Q: What are the target and the starting binder?

A: The target is a Paenibacillus minor capsid protein, or possibly one domain of it: NGGGRIMALFMMAELTALLRTLVPGIEIVGNDFAAKNPDDCAYARINGGPPPKEWSSVSYPSIQIVVRAKKASDAEAKANAFFTTLHNKREFAVGTTRVIRSEAEQSAPFYLGVDENSRTMYSVNFTFTAV

The starting design is a 94-residue minibinder: HEEEEEEKKEEAKEFYEYMLKKFKAVMENLVEKLKKADPDSPEAKYIKHDLENLYSEAKSFYDFMKEIAKEEGLEDLLDFEEFEEILEELKENQ

Structure prediction before any mutation:
Amino acid sequence: NGGGRIMALFMMAELTALLRTLVPGIEIVGNDFAAKNPDDCAYARINGGPPPKEWSSVSYPSIQIVVRAKKASDAEAKANAFFTTLHNKREFAVGTTRVIRSEAEQSAPFYLGVDENSRTMYSVNFTFTAV
Amino acid sequence: HEEEEEEKKEEAKEFYEYMLKKFKAVMENLVEKLKKADPDSPEAKYIKHDLENLYSEAKSFYDFMKEIAKEEGLEDLLDFEEFEEILEELKENQ
């Protein structure tokens, strides 16, 4: 529950297209990993709820990026790449949506542990101010 | 008041039309990229994944707006038929 937050103004495909440009060299998909994805992969999620009765032009979507890799150092390196690229990034577009500012929700990527196939995972989270 | 209600309805219509155009543009870009990609490539799998997510997003938005339209009396203002065409095309490209 976002407490006055409205539906994100950009779609997952618009976000993943931007992320692929900003952090090349890893497959980036929307919402979750699938069996067909390679070991080294990242997913993005857009967290937000629909507005109940308001049509606002400004939104604050929360973006989660989870990086997975076979080597822990690769997972950490890519998570840091997302962090350094997006933290305090200003005045960019996600598709046709203008993002005034992206702010990381933490000081560094969060280590999430390993999955059942021993692939290391890190999470980085951002709040975008989108118009 | 009547002016406030009409302004809210116009805002809802503008938002809906904006989102409809955005869904359509994103879909058309993905479909065009898929046609150009090697069908067996990682790029093609990637684009198909994006189309699956776009369909899910579009369906959720459509269902949400259909419900709002009933609740707020917007059924005659919003062109759901055009959006249904987007949903059908997304289904065909999965």

Q: Where do they meet?

A: Two binder helices lie across the target's M11. Toward one end they cover its W55, and toward the other they reach its more polar stretch of R20, E27, G30 and N31. All structures and binding outcomes here are computed, and none is measured. Each mutant is made from, and compared with, the best design so far, called the baseline.

Q: The binder's K45, on helix 2, only grazes the target's K36. Does K45R strengthen the binder's hold?

A: Yes, it strengthens predicted binding, and K45R joins the baseline. The arginine rests against the target's K36 and forms a salt bridge with its E27, probably helped by a longer reach and a broader charged group. The binder's H49 also gains a hydrogen bond to the backbone of the target's G30.

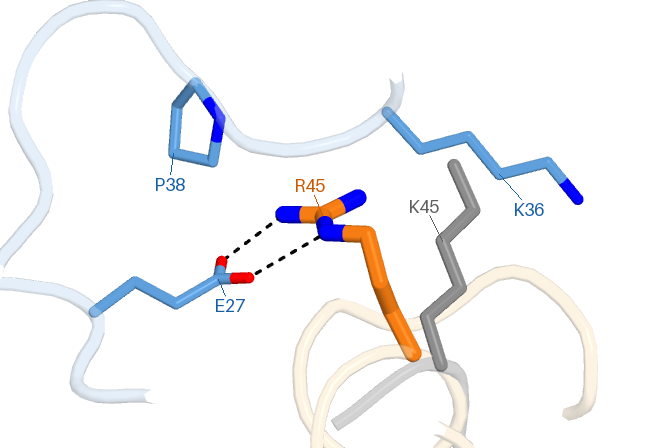
K45R, with the old side chain in gray, the new one in orange and the target's E27, K36 and P38 in blue. Each close-up shows one of several predicted models, with close polar atoms joined by dashes; the text goes by what most predictions agree on, which may be fewer bonds.

Q: On helix 1, the binder's K8 just brushes the target's W55. Does K8Q weaken the interaction?

A: No, the modelled interaction is essentially unaffected, and the baseline keeps K8. Glutamine is equally marginal to W55, which suggests that this position contributes little.

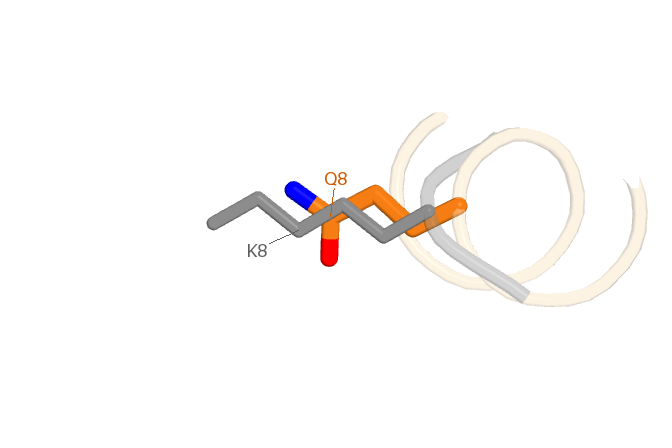
K8Q, with no target residue near enough to draw.

Q: The binder's R45 pairs with the target's E27 and leans on its K36. Does R45Q hurt binding?

A: Yes, it is predicted to hurt. Glutamine still meets K36, but a neutral amide cannot form the salt bridge, which likely explains the loss.

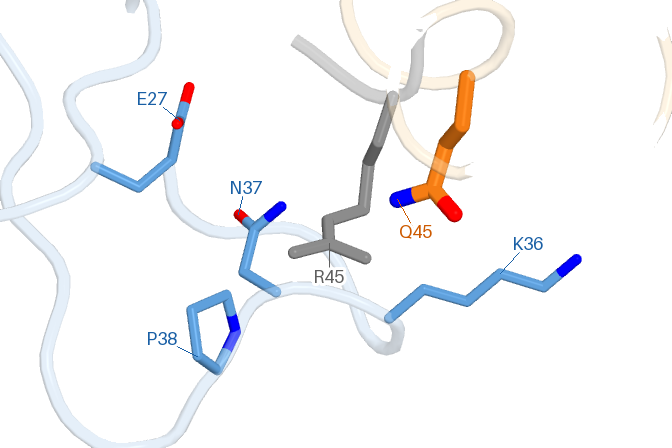
R45Q beside the target's E27, K36, N37 and P38.

Q: On helix 1, the binder's Y18 and K22 hydrogen-bond to the target's T96, and K22 also contacts the target's M11 and E14. The binder's own E10 and E14 make no lasting contact. Do E10Y, E14L, Y18F and K22P together strengthen its hold?

A: No, predicted binding gets far weaker, and the mutant cannot be placed reliably on the target. Proline is a plausible culprit because it disrupts helices, but the four replacements are not separated.

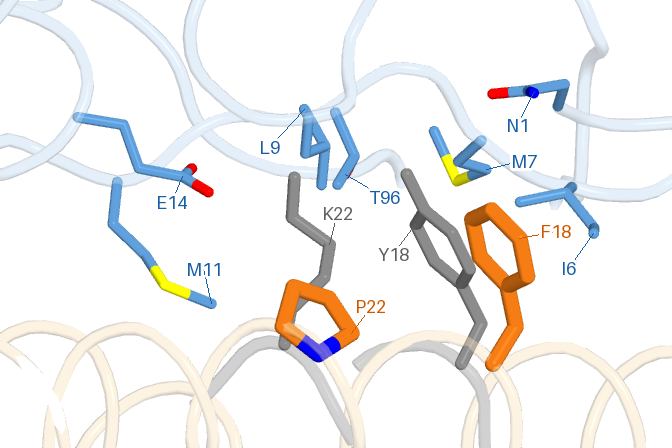
K22P and Y18F overlaid on the baseline pose, near the target's M11, E14 and T96.

Q: The binder's D50, on helix 2, touches the target's A13, hydrogen-bonds to its T16 and forms a salt bridge with its R20. Does D50E weaken the interaction?

A: Yes, it greatly weakens the computed interaction, leaving no trustworthy arrangement of the pair. The charge is unchanged, so the extra methylene may be more than this spot can accommodate.

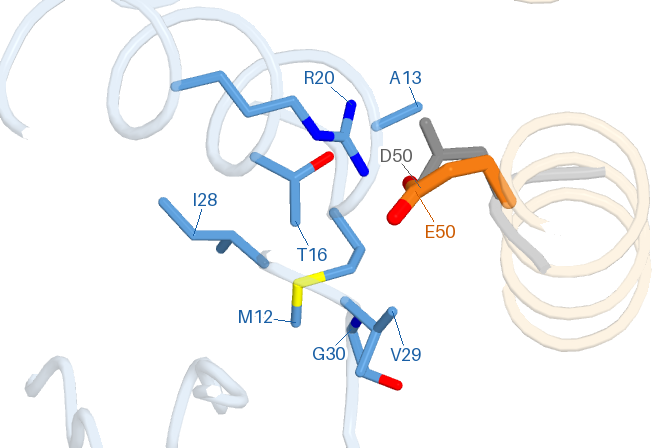
D50E overlaid on the baseline pose, near the target's A13, T16 and R20.

Q: The binder's F15 lies against the target's M7 and W55, while its F64 skims that tryptophan. Its F23 and L54 meet the target's M11. Does combining F15Y, F23L, L54G and F64M hurt binding?

A: Yes, predicted binding suffers badly, and the binder's position becomes uncertain. Thinner hydrophobic cover over M11 and a flexible glycine in helix 2 could both matter, though no single replacement can be blamed.

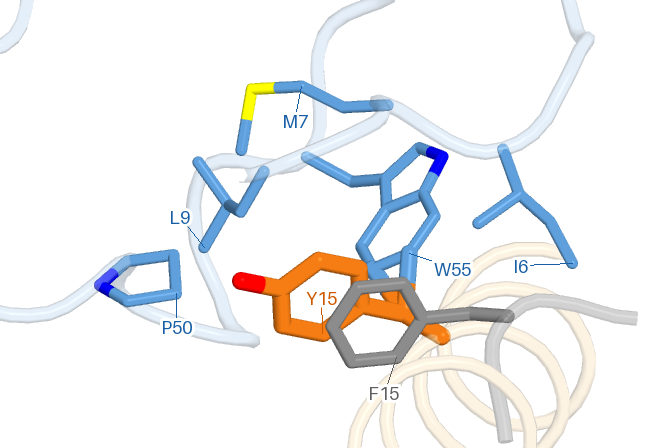
F15Y among the target's I6, M7, L9, P50 and W55.

Q: Back at the binder's D50, which meets the target's A13, T16 and R20, does D50Q strengthen the hold?

A: No, binding is expected to be far weaker, with no dependable placement. Glutamine and glutamate are both a carbon longer than aspartate, which again points to length.

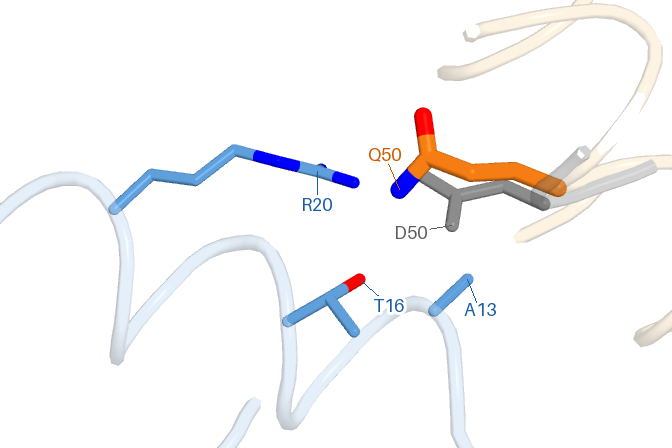
D50Q overlaid on the baseline pose, beside the target's A13, T16 and R20.

Q: The binder's E57, on helix 2, lies over the target's M11 and M12 and hydrogen-bonds to the M12 backbone. Does E57L weaken the interaction?

A: Yes, it weakens the modelled interaction. Leucine scarcely reaches M11 and cannot make the hydrogen bond. New contacts elsewhere, including a salt bridge from the binder's E52 to the target's K36, apparently do not make up for that polar anchor.

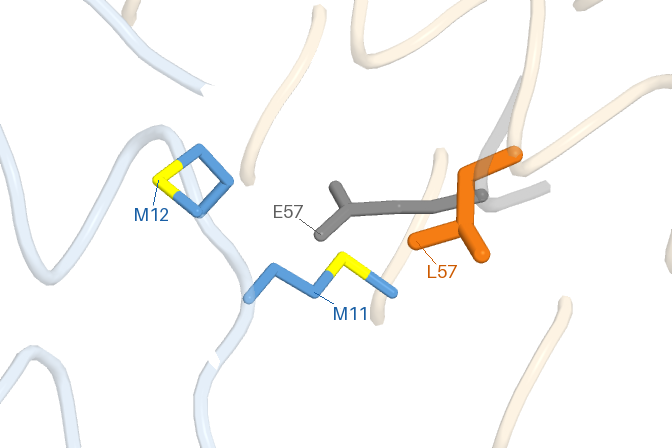
E57L next to the target's M11 and M12.

Q: Also on helix 2, the binder's H49 touches the target's V29 and hydrogen-bonds to its G30 backbone. Does H49N hurt binding?

A: No, it is predicted to help, and H49N is carried forward. Asparagine keeps both contacts, while farther away the binder's F15 and F64 gain contact with the target's P51. A smaller side chain may let the helices settle better, but the local contacts do not explain the gain.

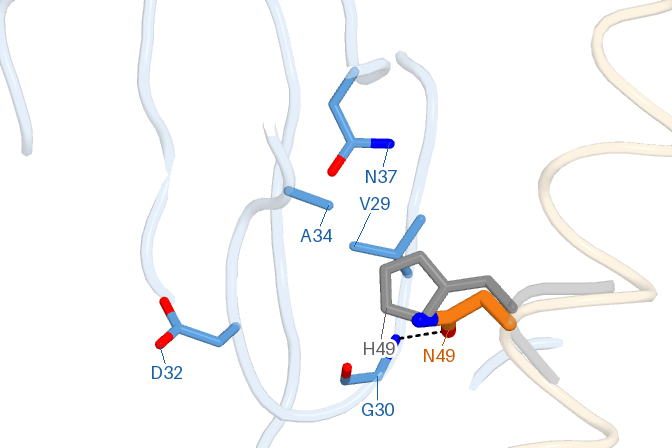
H49N near the target's V29, G30 and D32.

Q: The binder's L54 presses against the target's M11 from helix 2. Does L54N strengthen the hold?

A: No, computed binding gets much weaker, and no clear binding position emerges. Methionine offers a mostly nonpolar surface, so an amide buried against it probably loses water without finding good partners.

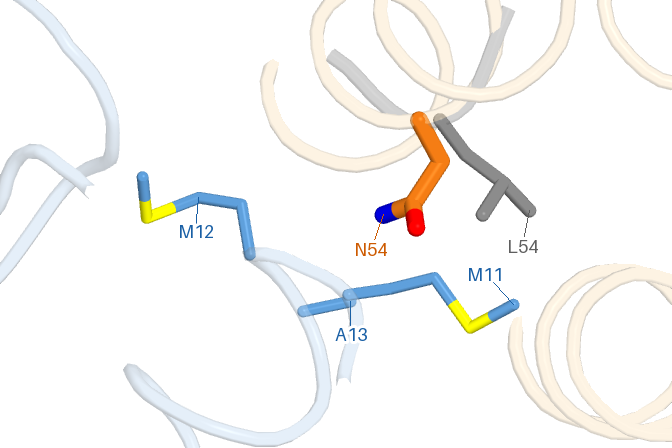
L54N overlaid on the baseline pose, by the target's M11, M12 and A13.

Q: With N49 in place, the binder's D50 still contacts the target's A13, T16 and R20. Does D50E weaken the interaction in this setting?

A: Yes, the predicted interaction is again far weaker, with no reliable placement. Shrinking the neighboring residue does not seem to make room for glutamate.

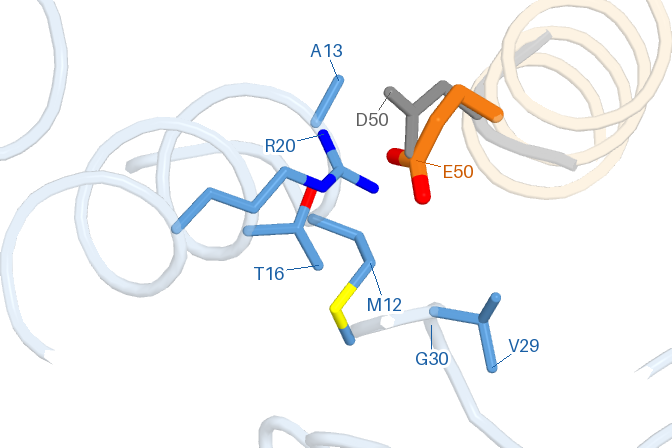
D50E overlaid on the baseline pose, with the target's A13, T16, R20 and V29.

Q: The binder's E11 contacts the target's R5 and W55, the binder's Y18 meets the target's I6 and T96, and the binder's F64 covers the target's P50, P51 and W55. The binder's K36 has no stable partner. Do E11K, Y18K, K36N and F64K together hurt binding?

A: No, they help in the prediction, and all four enter the baseline. K64 rests on the target's P51, K11 and K18 only brush the surface, and N36 stays free. The binder's K22 also loses its salt bridge to the target's E14. These sparser contacts do not explain the improvement, and no one replacement can take the credit.

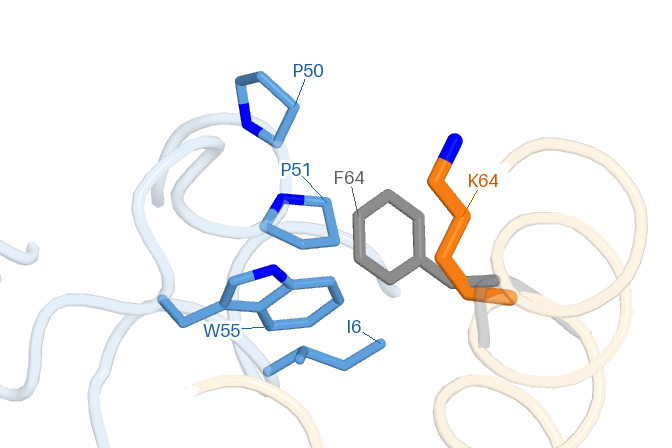
F64K beside the target's I6, P50, P51 and W55.

Q: The binder's Y46, on helix 2, lies against the target's R20. Does Y46N strengthen the hold?

A: No, modelled binding gets weaker. Asparagine only skims the target's R20, E27 and V29, and the binder's N49 loses its contact with V29. The aromatic ring likely gives the arginine a broad surface that a small amide cannot supply.

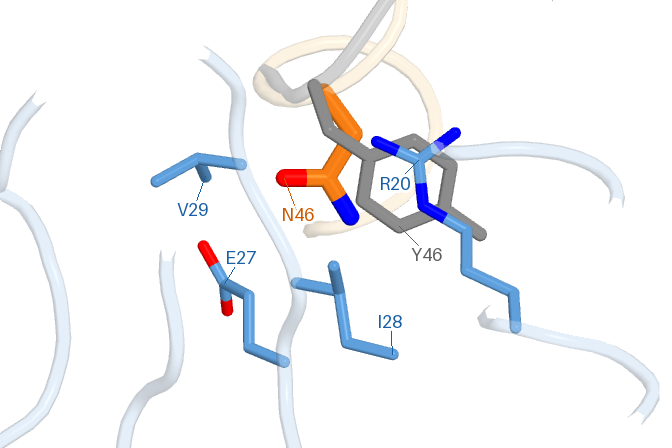
Y46N near the target's R20, E27, I28 and V29.

Q: The binder's K22 now touches the target's M11 and hydrogen-bonds to its T96 and T97. Does K22R weaken the interaction?

A: No, the computed interaction is essentially unaffected, so K22 stays. Arginine keeps those contacts, adding a salt bridge to the target's E14 and hydrogen bonds to its backbone at L9 and V94. However, the binder shifts and gives up contacts with the target's A13, P51 and W55, which may cancel the gains.

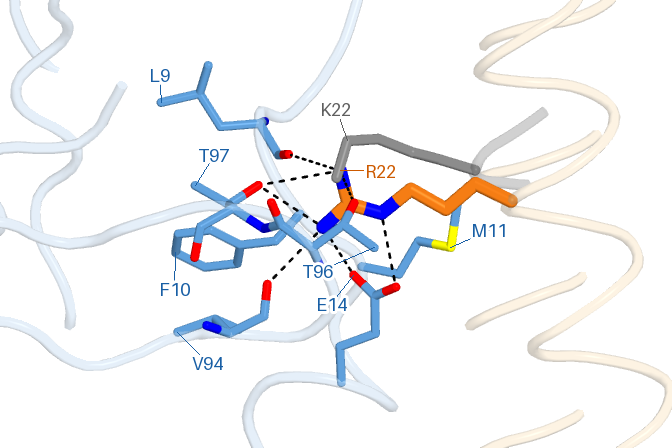
K22R among the target's L9, M11, E14, V94, T96 and T97.

Q: The binder's F23, L54 and E57 all meet the target's M11, and E57 also bonds to the target's M12 backbone and now pairs with its R5. The binder's M65 touches the target's W55. Does combining F23H, L54Q, E57Q and M65F hurt binding?

A: Yes, it severely hurts predicted binding. H23, Q54 and Q57 still touch M11, Q57 bonds to the target's backbone at F10 and M12, and F65 meets the target's M7 and W55. Polar groups around M11 and the missing R5 salt bridge are plausible causes, though their shares are unknown.

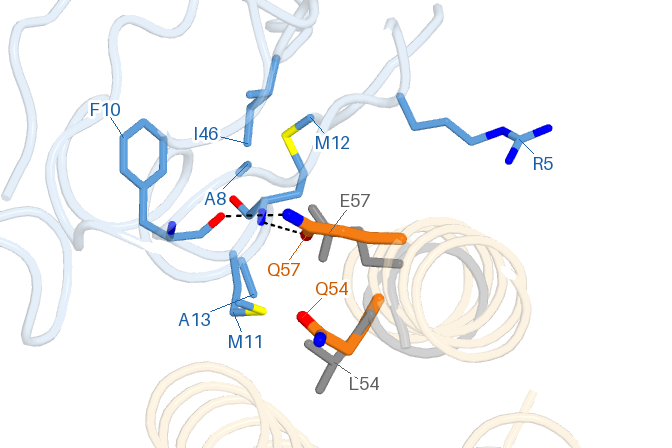
E57Q and L54Q near the target's R5, F10, M11 and M12.

Q: Taking the binder's E57 alone, with its links to the target's R5, M11 and M12, does E57R strengthen the hold?

A: No, binding is expected to get far weaker. Arginine touches M11 and bonds to the target's A8 backbone, but the salt bridge and the M12 hydrogen bond are gone. Placing a positive charge near R5 probably adds to the cost.

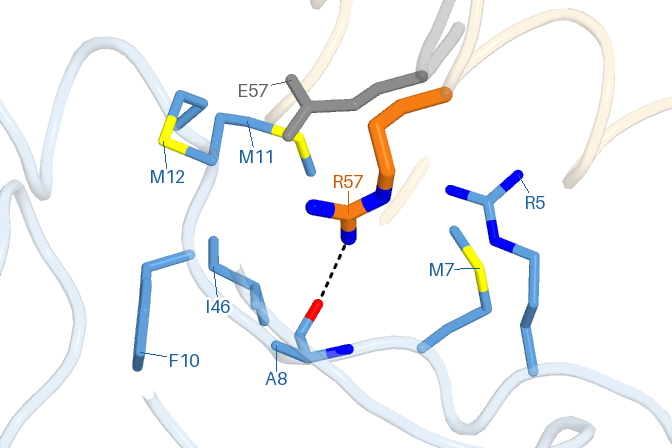
E57R beside the target's R5, A8, M11 and M12.

Q: The binder's D50 still sits on the target's A13 and bonds to its T16 and R20. Does D50L weaken the interaction?

A: No, the predicted interaction stays about the same, and the baseline keeps D50. Leucine nestles against the target's M12 and A13, while the binder's E43 takes up a salt bridge with R20. Leucine branches at the same carbon as aspartate, so shape may matter more than charge here, at least when R20 has another partner.

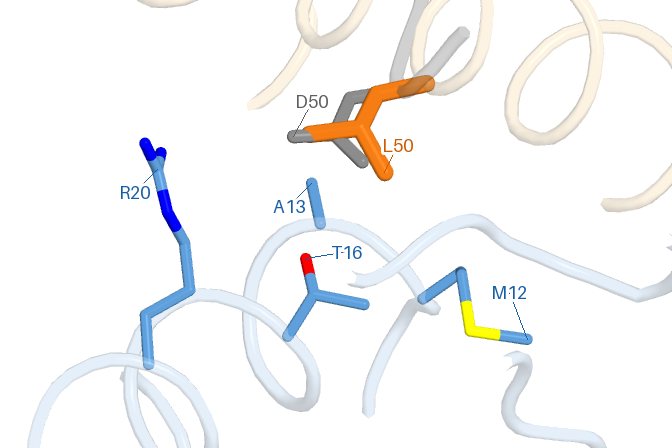
D50L with the target's M12, A13, T16 and R20.

Q: The binder's R45 remains paired with the target's E27 and against its K36. Does R45M hurt binding?

A: Yes, it hurts modelled binding. Like glutamine, methionine keeps the K36 contact and loses the salt bridge, suggesting that a long side chain without the charge is not enough.

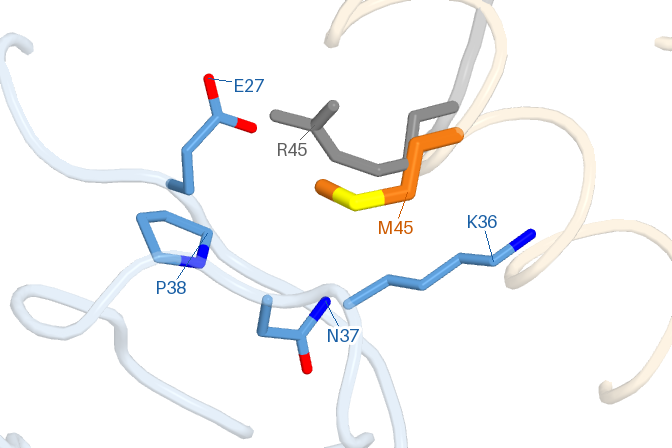
R45M near the target's E27, K36, N37 and P38.

Q: Which design comes out best overall?

A: The one carrying K45R, H49N, E11K, Y18K, K36N and F64K. It is predicted to bind far better than the starting design, and its interface is modelled with confidence. Its sequence is: HEEEEEEKKEKAKEFYEKMLKKFKAVMENLVEKLKNADPDSPEARYIKNDLENLYSEAKSFYDKMKEIAKEEGLEDLLDFEEFEEILEELKENQ

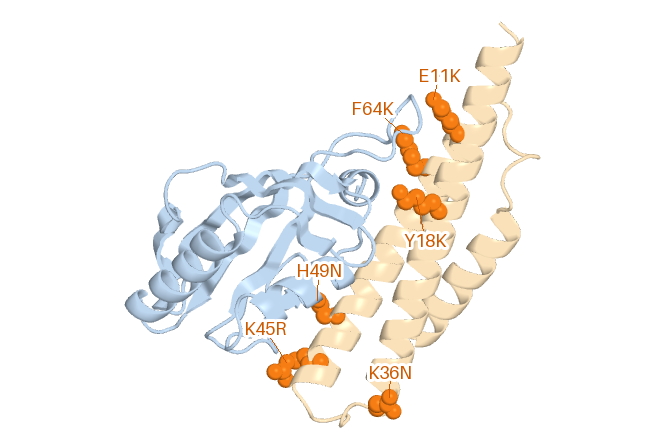
The final complex, with the target in pale blue, the binder in pale orange and the side chains that differ from the start as orange spheres.

Q: What does this target want from a binder?

A: The predictions favor nonpolar cover for the target's M11, supplied by the binder's F23 and L54, with the clearest evidence for L54. Alongside, they favor glutamate at binder position 57, reaching the target's R5 and M12 backbone.

At the polar end, they favor arginine at binder position 45 for the target's E27, tyrosine at 46 against its R20, and asparagine at 49 for its G30 backbone. Binder position 50 accepts aspartate or leucine, and position 22 accepts lysine or arginine. At the other end, the binder's A12, F15, M65 and I68 surround the target's W55, although none is tested alone.

The predictions argue against glutamate or glutamine at binder position 50, a polar residue at 54, leucine or especially arginine at 57, a small amide at 46 and a neutral residue at 45. Proline or glycine within the contact helices also looks risky, though that evidence comes only from combined replacements.